Side-chain swaps in a nanobody designed against ribosomal protein bS20

The target is small ribosomal subunit protein bS20 from a Gammaproteobacteria bacterium: MSSLSRPMANIQSAKKRSRQANSRNALKSSQRASIRTMIKSVEEAINQKDSSKAKDLFASAQKALDKLANKKVLPKNKVARQKSRLSNSIKKLG

The starting nanobody, numbered straight along its chain, is: QVQLQESGGGLVQAGGSLKLSCTASGLFSRFDDVGWFRQIARKKREFVASIDSGDGSTNYLDSVKGRFIISRDDAKNTLYLQMNSLKPEDTAVYYCAALKTVGYIEREGDVDYWGQGTQVTVSS

Modelled complex:
Amino acid sequence: MSSLSRPMANIQSAKKRSRQANSRNALKSSQRASIRTMIKSVEEAINQKDSSKAKDLFASAQKALDKLANKKVLPKNKVARQKSRLSNSIKKLG
Amino acid sequence: QVQLQESGGGLVQAGGSLKLSCTASGLFSRFDDVGWFRQIARKKREFVASIDSGDGSTNYLDSVKGRFIISRDDAKNTLYLQMNSLKPEDTAVYYCAALKTVGYIEREGDVDYWGQGTQVTVSS
């Protein structure tokens, strides 16, 4: 015996779920792109060994990361990991 | 910087399978998200699949769901794409992609590092 209809129903359900996730993420994707630009600015200051600039930019990035975590744009664990990574890199500048 | 290298591409008949691999010069576990894109001739790169470094959740392009499986093995420092039930329209150059900073890979502009690409050709 074969069930000929089951695969089509599963395909339609997956399509609906994927479209809803994509359309609701458009603003969140823009917010995540903005925070990545801020993080890259911190990383550039670290790469140039400019501790004062890195600390100032990190303070701004930290506030923005915390806001996005509170708005559930990013999970708190991803925010915590980024803050820890950047903080440790700045500490190594000495 | 980070270098990504794909392997496992090739020529396969429709209905066949291939498994792509991607290795990195640094640890894959340090990326916030990793995934695969493909470029079909004369088109922009399109998202295929991603796997989140935190909770392992996956996302797939609708046309590949149920046929492609993304996975990673942090011990081997390798990202995989198992491609089953291949169709001629899957013919493309497949690229490994990584996001180092923070977030999710959803579109080409989210990617921090790209591989060189591996050709997959599906004949009828």

All structures and binding effects here come from computation, and none has been measured.

What happens with R30G, in the nanobody's CDR1, where the arginine makes a backbone hydrogen bond with target R81? The swap is predicted to be neutral, so the starting design remains our reference, the best so far. Glycine makes the same bond, which suggests that the long side chain adds little.

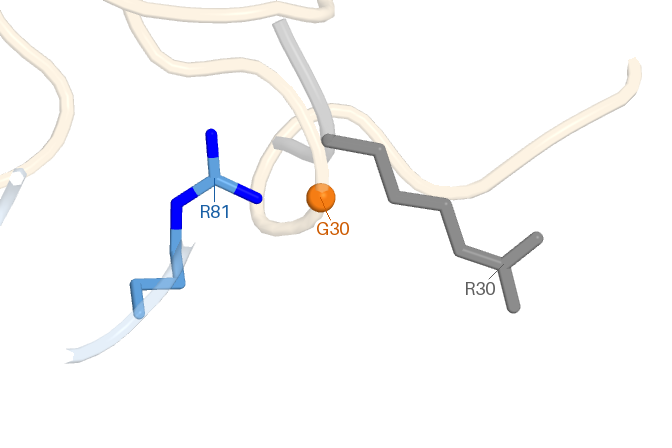
R30G beside target R81, with the old side chain in gray, the new one in orange and the target's residues in blue. Throughout, dashed lines are the polar contacts of just the one model drawn; some don't hold up in repeat predictions, and the text doesn't count them.

Now take D32E, also in CDR1. The aspartate lies against target K78, makes a backbone hydrogen bond with it, and forms salt bridges with K78 and R81. Does one more carbon matter? The mutant is predicted to bind better and becomes the reference. Glutamate keeps those polar contacts and adds a salt bridge to target R85, so its length probably suits this cluster of positive charges. The pose also shifts, and contacts elsewhere may contribute.

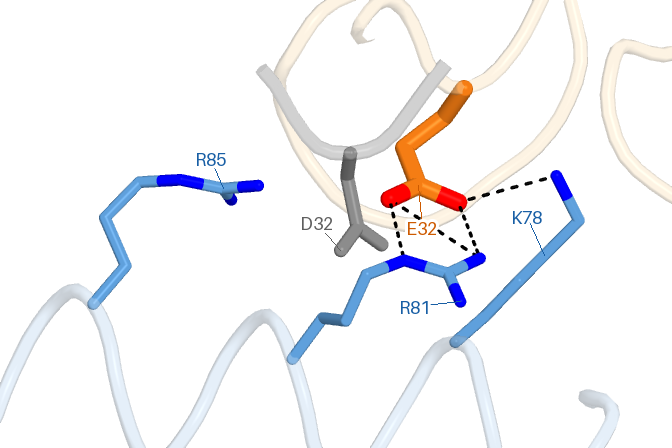
D32E with target K78, R81 and R85.

What about S50M and G103S together? S50, in CDR2, hydrogen-bonds to target R19, while G103, in CDR3, only grazes target R32, L74 and K78. The pair underperforms badly in silico, and no reliable binding arrangement emerges. Glycine may supply a tight fit or a backbone bend that serine cannot, but this mutant does not separate the two swaps.

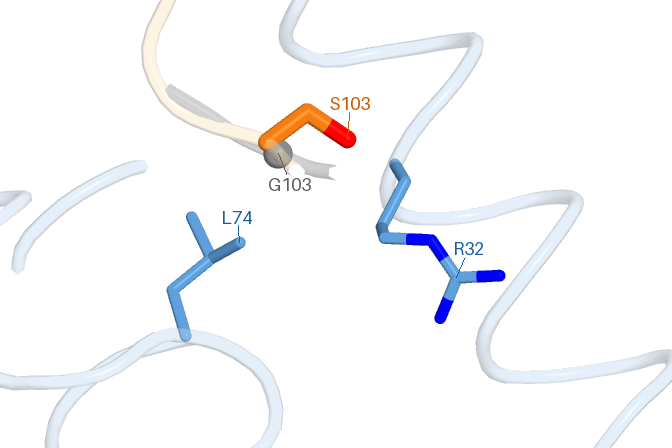
G103S near target R32 and L74.

CDR3's Y104 rests against target R19, R32, P75 and K78. How does the larger ring of Y104W fare? The modelled interaction gets much weaker. Tryptophan keeps R32 and P75 and gains a backbone hydrogen bond with target R36, but loses R19 and K78. The pose shifts, and binder E32 loses its backbone bond with K78. The site seems to need tyrosine's particular shape.

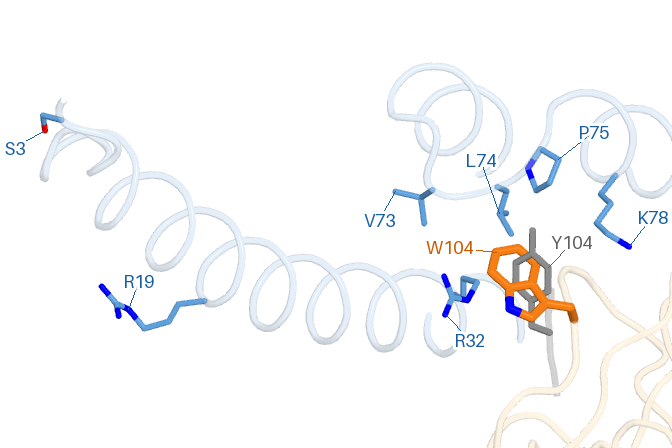
Y104W among target residues including R19, R32, P75 and K78.

Suppose we combine R30G with G54D in CDR2, when neither old residue has a lasting contact in the current reference. What would you expect? This mutant outperforms the reference in silico and replaces it, carrying both swaps forward. G30 still makes no stable contact, while D54 hydrogen-bonds to target N77 and forms salt bridges with K78 and R81. An acid suits that basic patch, though a double swap cannot tell us which change is responsible.

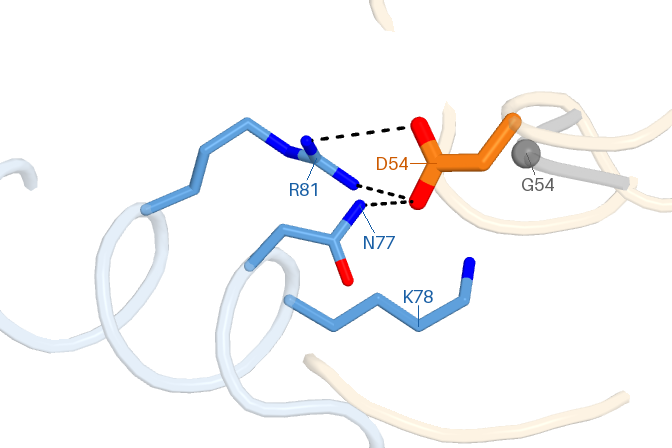
G54D with target N77, K78 and R81.

How do S50W and V102Q do as a pair? S50 now makes no consistent contact, whereas CDR3's V102 nestles against target L74, K78 and Q82, with a backbone hydrogen bond to Q82. The mutant is predicted to bind far worse, and it cannot be placed on the target with confidence. A longer, polar glutamine may fit valine's partly greasy site poorly, though the bulky tryptophan could also be responsible.

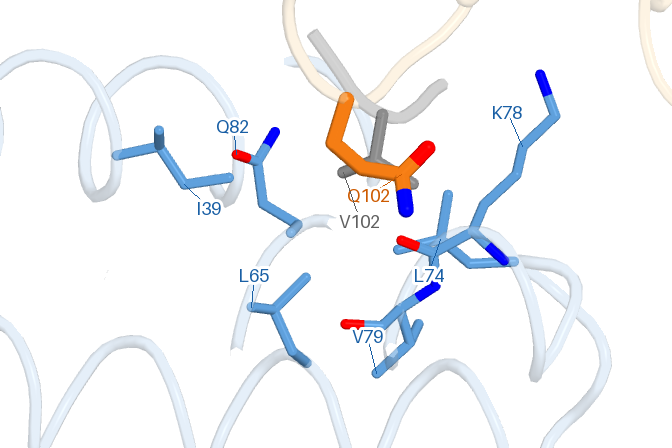
V102Q among target I39, L65, L74, K78, V79 and Q82.

What if D54G restores the glycine, removing the group that binds target N77, K78 and R81? The reversal is predicted to be neutral, and the reference keeps D54. Glycine holds none of those contacts, although binder E32 settles against K78. So the aspartate's salt bridges do not by themselves explain the earlier gain, and its source remains uncertain.

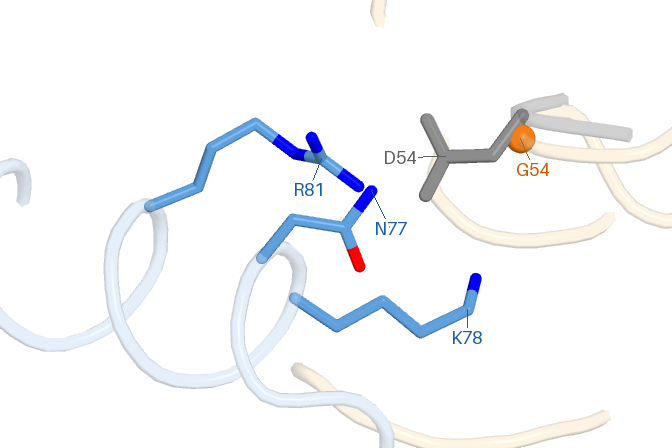
D54G with target N77, K78 and R81.

Does S50N alone matter, given that the serine has no firm hold on the target? The modelled interaction stays about the same, and the reference stands. Asparagine finds no lasting partner either, so this position probably lies outside the working interface.

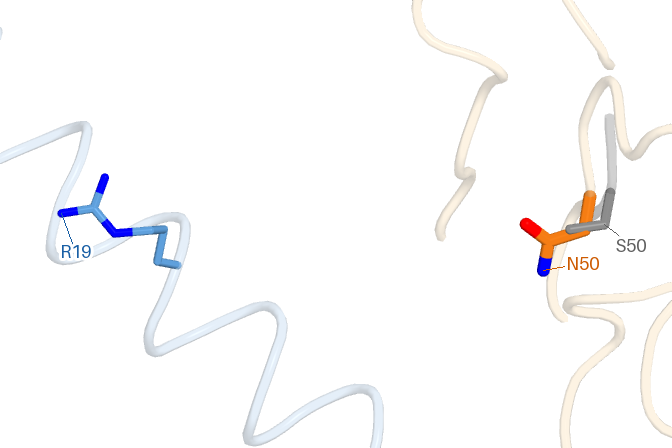
S50N near target R19.

Consider V102I with E106D, both in CDR3. V102 sits against target L74, K78 and Q82, while E106 hydrogen-bonds to target S29 and forms a salt bridge with R32. What comes of lengthening one and shortening the other? The mutant is predicted to bind worse. Yet isoleucine reaches further, to target L65 and V79, and aspartate keeps its partners while adding target R24. Meanwhile binder T101 loses target I39 and K40, and binder K100 loses R85. The swaps may unsettle the neighboring stretch of loop, but neither can be singled out.

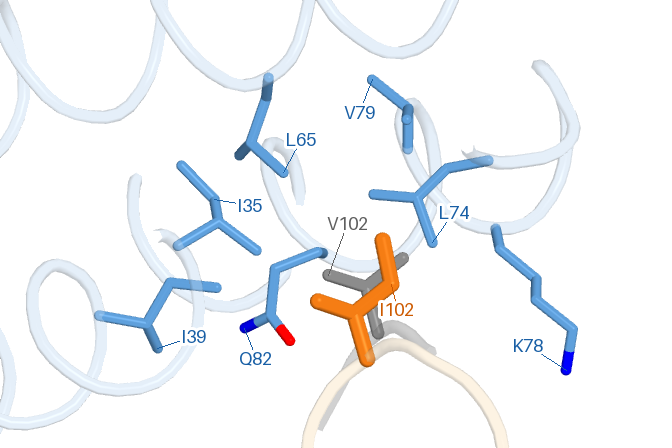
V102I among target I35, I39, L65, L74, K78, V79 and Q82.

And if V102I is paired with G109E? The valine's partners are as before, and G109, in CDR3, makes a backbone hydrogen bond with target R36. This combination is predicted to be deleterious. Glutamate makes no persistent contact, isoleucine again reaches L65 and V79, and binder K100 and T101 suffer the same losses. That repetition casts suspicion on isoleucine's extra bulk, although V102I is never tested alone.

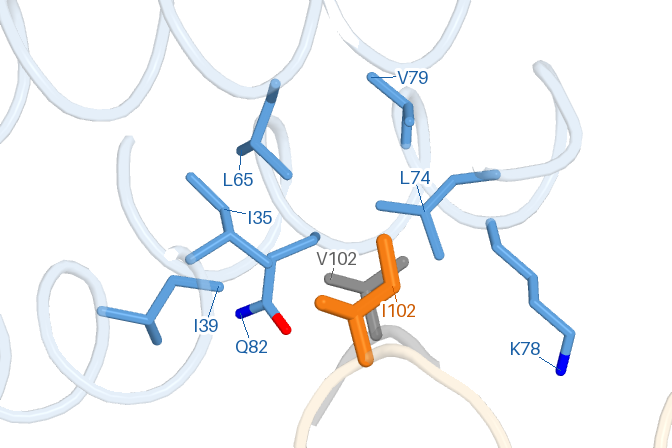
V102I, from the mutant with G109E, among target I35, I39, L65, L74, K78, V79 and Q82.

What do we get from S57R with G109L? S57, in CDR2, has no regular partner, and G109 has its backbone bond with target R36. The pair performs on a par with the reference in silico and is not kept. Arginine stays unengaged, and leucine preserves the R36 bond, although binder V111 loses its own. A bond made through the backbone can evidently survive a much larger side chain here.

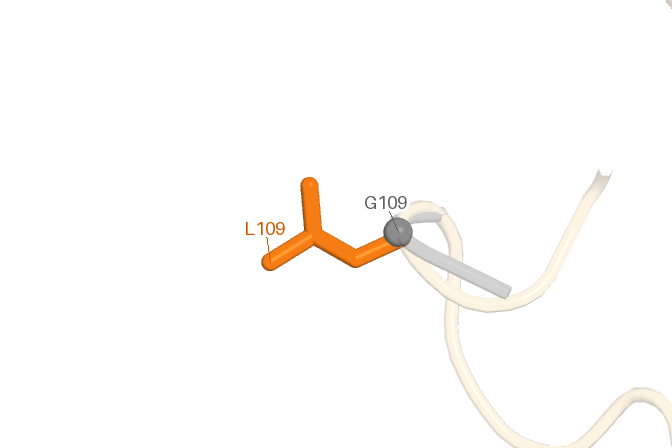
G109L, with no target residue close enough to be drawn.

D33 follows E32 in CDR1 but does not consistently touch the target. What does lengthening it with D33E do? Predicted binding is essentially unchanged, and the reference stays. Glutamate also goes without a partner. Extra reach presumably helps only when a complementary group lies within range.

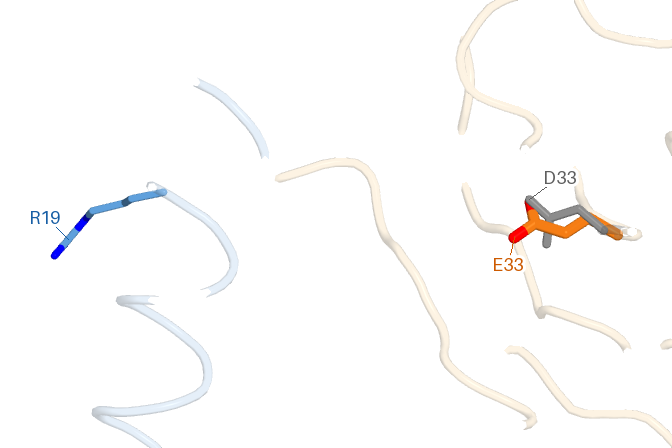
D33E near target R19.

What if D33N removes a negative charge while S50R adds a positive one, at two positions without stable target contacts? The combination is predicted to be neutral and is left behind. Asparagine just brushes target K78, and arginine engages nothing durably. Even against such a basic target, charge seems to matter little at these peripheral positions.

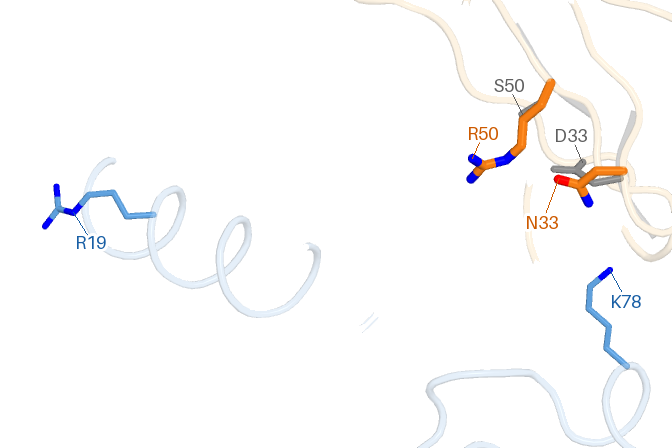
D33N and S50R with target R19 and K78.

Then what does S50R do by itself, replacing that same idle serine? It neither outperforms nor underperforms in silico, so the reference holds. Arginine again has no lasting contact, and elsewhere one hydrogen bond is traded for another. Tolerance of both asparagine and arginine hints that the earlier losses with S50M and S50W came from their CDR3 partners, without proving it.

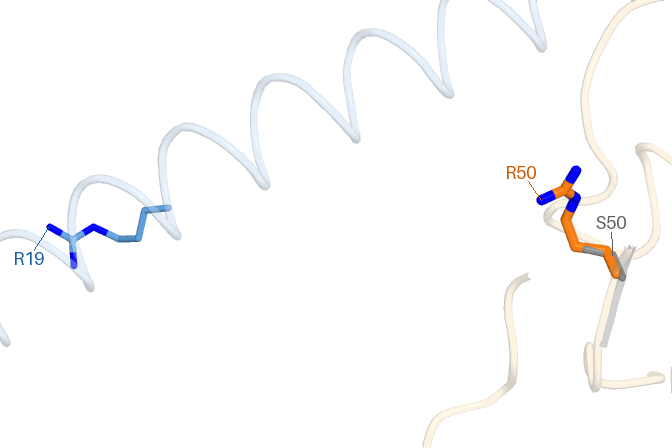
S50R near target R19.

CDR3's T101 leans on target I39 and hydrogen-bonds to K40. What follows from T101L, which exchanges a small polar side chain for a larger hydrophobic one? The modelled interaction gets stronger, and this mutant becomes the reference. Leucine gives up the hydrogen bond but lies across target R36, I39 and K40. Arginine and lysine have long hydrocarbon stems, which together with I39 probably offer a greasy surface. The pose shifts too, with binder D110 gaining a salt bridge to R36 and binder V102 a backbone bond to it.

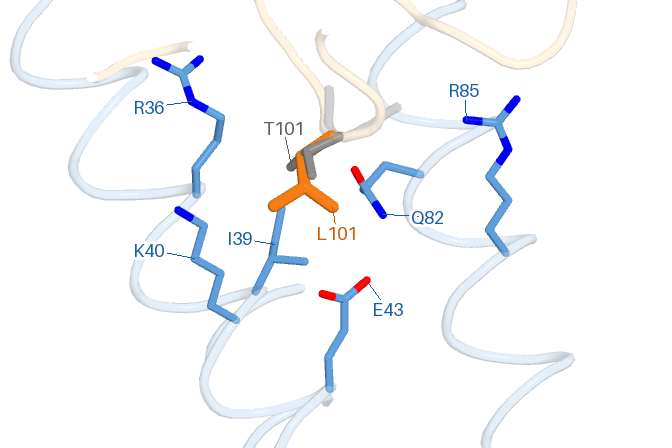
T101L with target R36, I39, K40, E43, Q82 and R85.

How about G30K with E106L? G30 now makes a backbone hydrogen bond with target R85, and E106 holds target S29 and R32 through a hydrogen bond and a salt bridge. The pair is predicted to be strongly deleterious. Lysine keeps the backbone bond, but leucine merely rests against R32, and in the shifted pose binder Y104 loses its contact with R32. Losing the acid is a plausible cause, though the added lysine near a basic patch cannot be excluded.

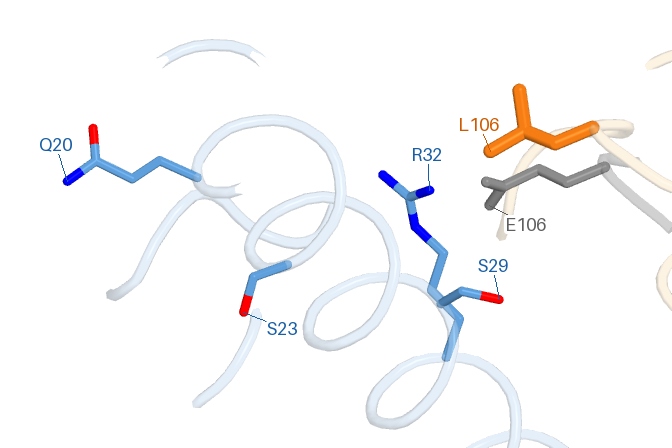
E106L with target Q20, S23, S29 and R32.

Y104 currently lies against target R32, P75 and K78. What does Y104L, hydrophobic but without a ring, make of that site? The mutant is predicted to bind much worse. The pose moves, and leucine retains only R32. Since tryptophan also loses K78, the likely requirement is a flat ring of tyrosine's size that spans these residues, perhaps helped by its hydroxyl.

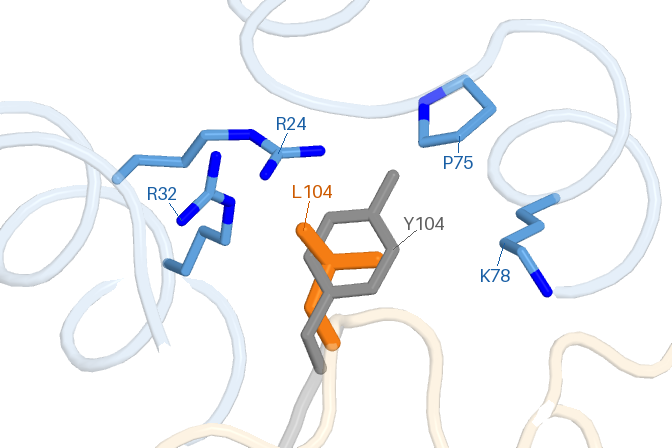
Y104L with target R24, R32, P75 and K78.

G103 makes only glancing contact with target R32, R36, L74 and K78. What happens when G103R puts a long side chain there? It underperforms by a wide margin in silico, leaving no trustworthy model of the complex. Arginine would bring bulk and positive charge among basic residues. Together with the mutant containing G103S, this suggests that the loop needs glycine's smallness or backbone freedom.

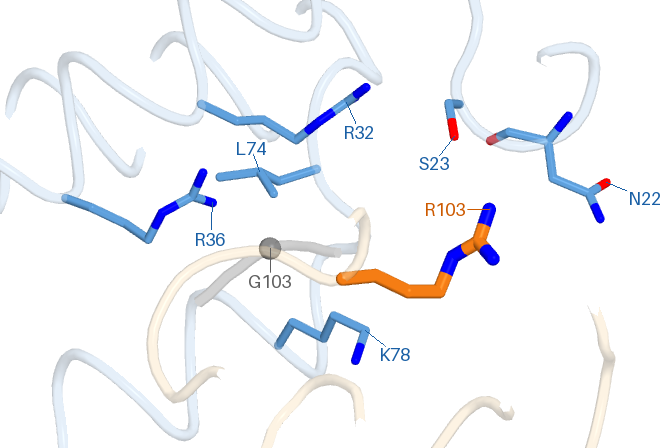
G103R laid onto the earlier design's pose, with target residues including R32, R36, L74 and K78.

CDR2's D52 forms a salt bridge with target K78. What is the effect of removing its side chain with D52G? The modelled interaction gets weaker, so D52 stays. Glycine only skims target R19, and the pose shifts so that binder D33, S50 and S57 all engage R19. These new contacts apparently fail to compensate, suggesting that the bridge to K78 helps position the nanobody.

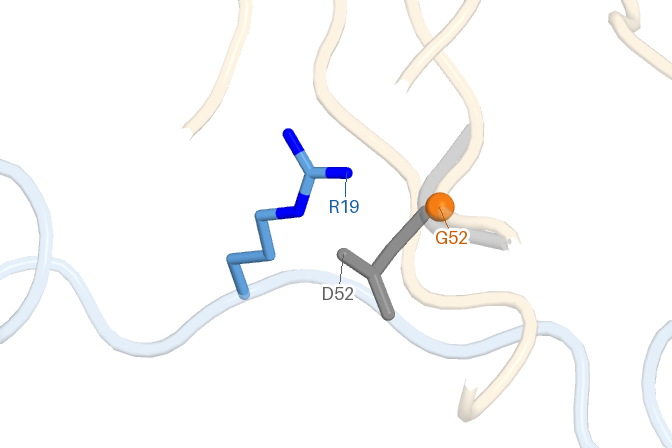
D52G near target R19, with the old binder laid onto the new pose.

The best design overall carries R30G, D32E, G54D and T101L. It is predicted to bind far better than the start, with a confidently modelled interface, and its sequence is: QVQLQESGGGLVQAGGSLKLSCTASGLFSGFEDVGWFRQIARKKREFVASIDSDDGSTNYLDSVKGRFIISRDDAKNTLYLQMNSLKPEDTAVYYCAALKLVGYIEREGDVDYWGQGTQVTVSS

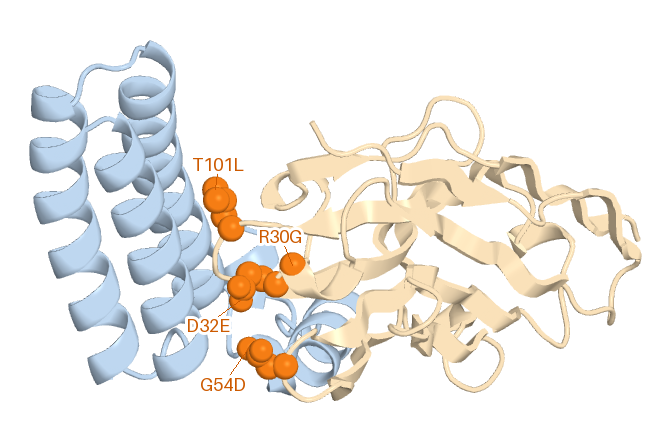
The whole final complex, with the target in pale blue, the binder in pale orange and the side chains that differ from the start as orange spheres.

So what does this target want from a binder? The predictions favor acids placed precisely against its basic helices: binder E32 reaching target K78, R81 and R85, and binder D52 holding K78. Binder E106 pairs with target S29 and R32, and binder D110 with R36, though neither is tested alone. Binder D54 fits the same pattern but appears dispensable.

In CDR3, the predictions favor a close fit: leucine at 101 across target R36, I39 and K40, a compact valine at 102 against target L74, K78 and Q82, glycine at 103, and tyrosine at 104 over target R32, P75 and K78. They argue against adding a side chain at 103, resizing the ring at 104 or removing the acid at 52, and less firmly against enlarging 102 or making 106 hydrophobic. Binder positions 33, 50, 57 and 109 tolerate some swaps without predicted gain, and additional contacts are no guarantee of better predicted binding.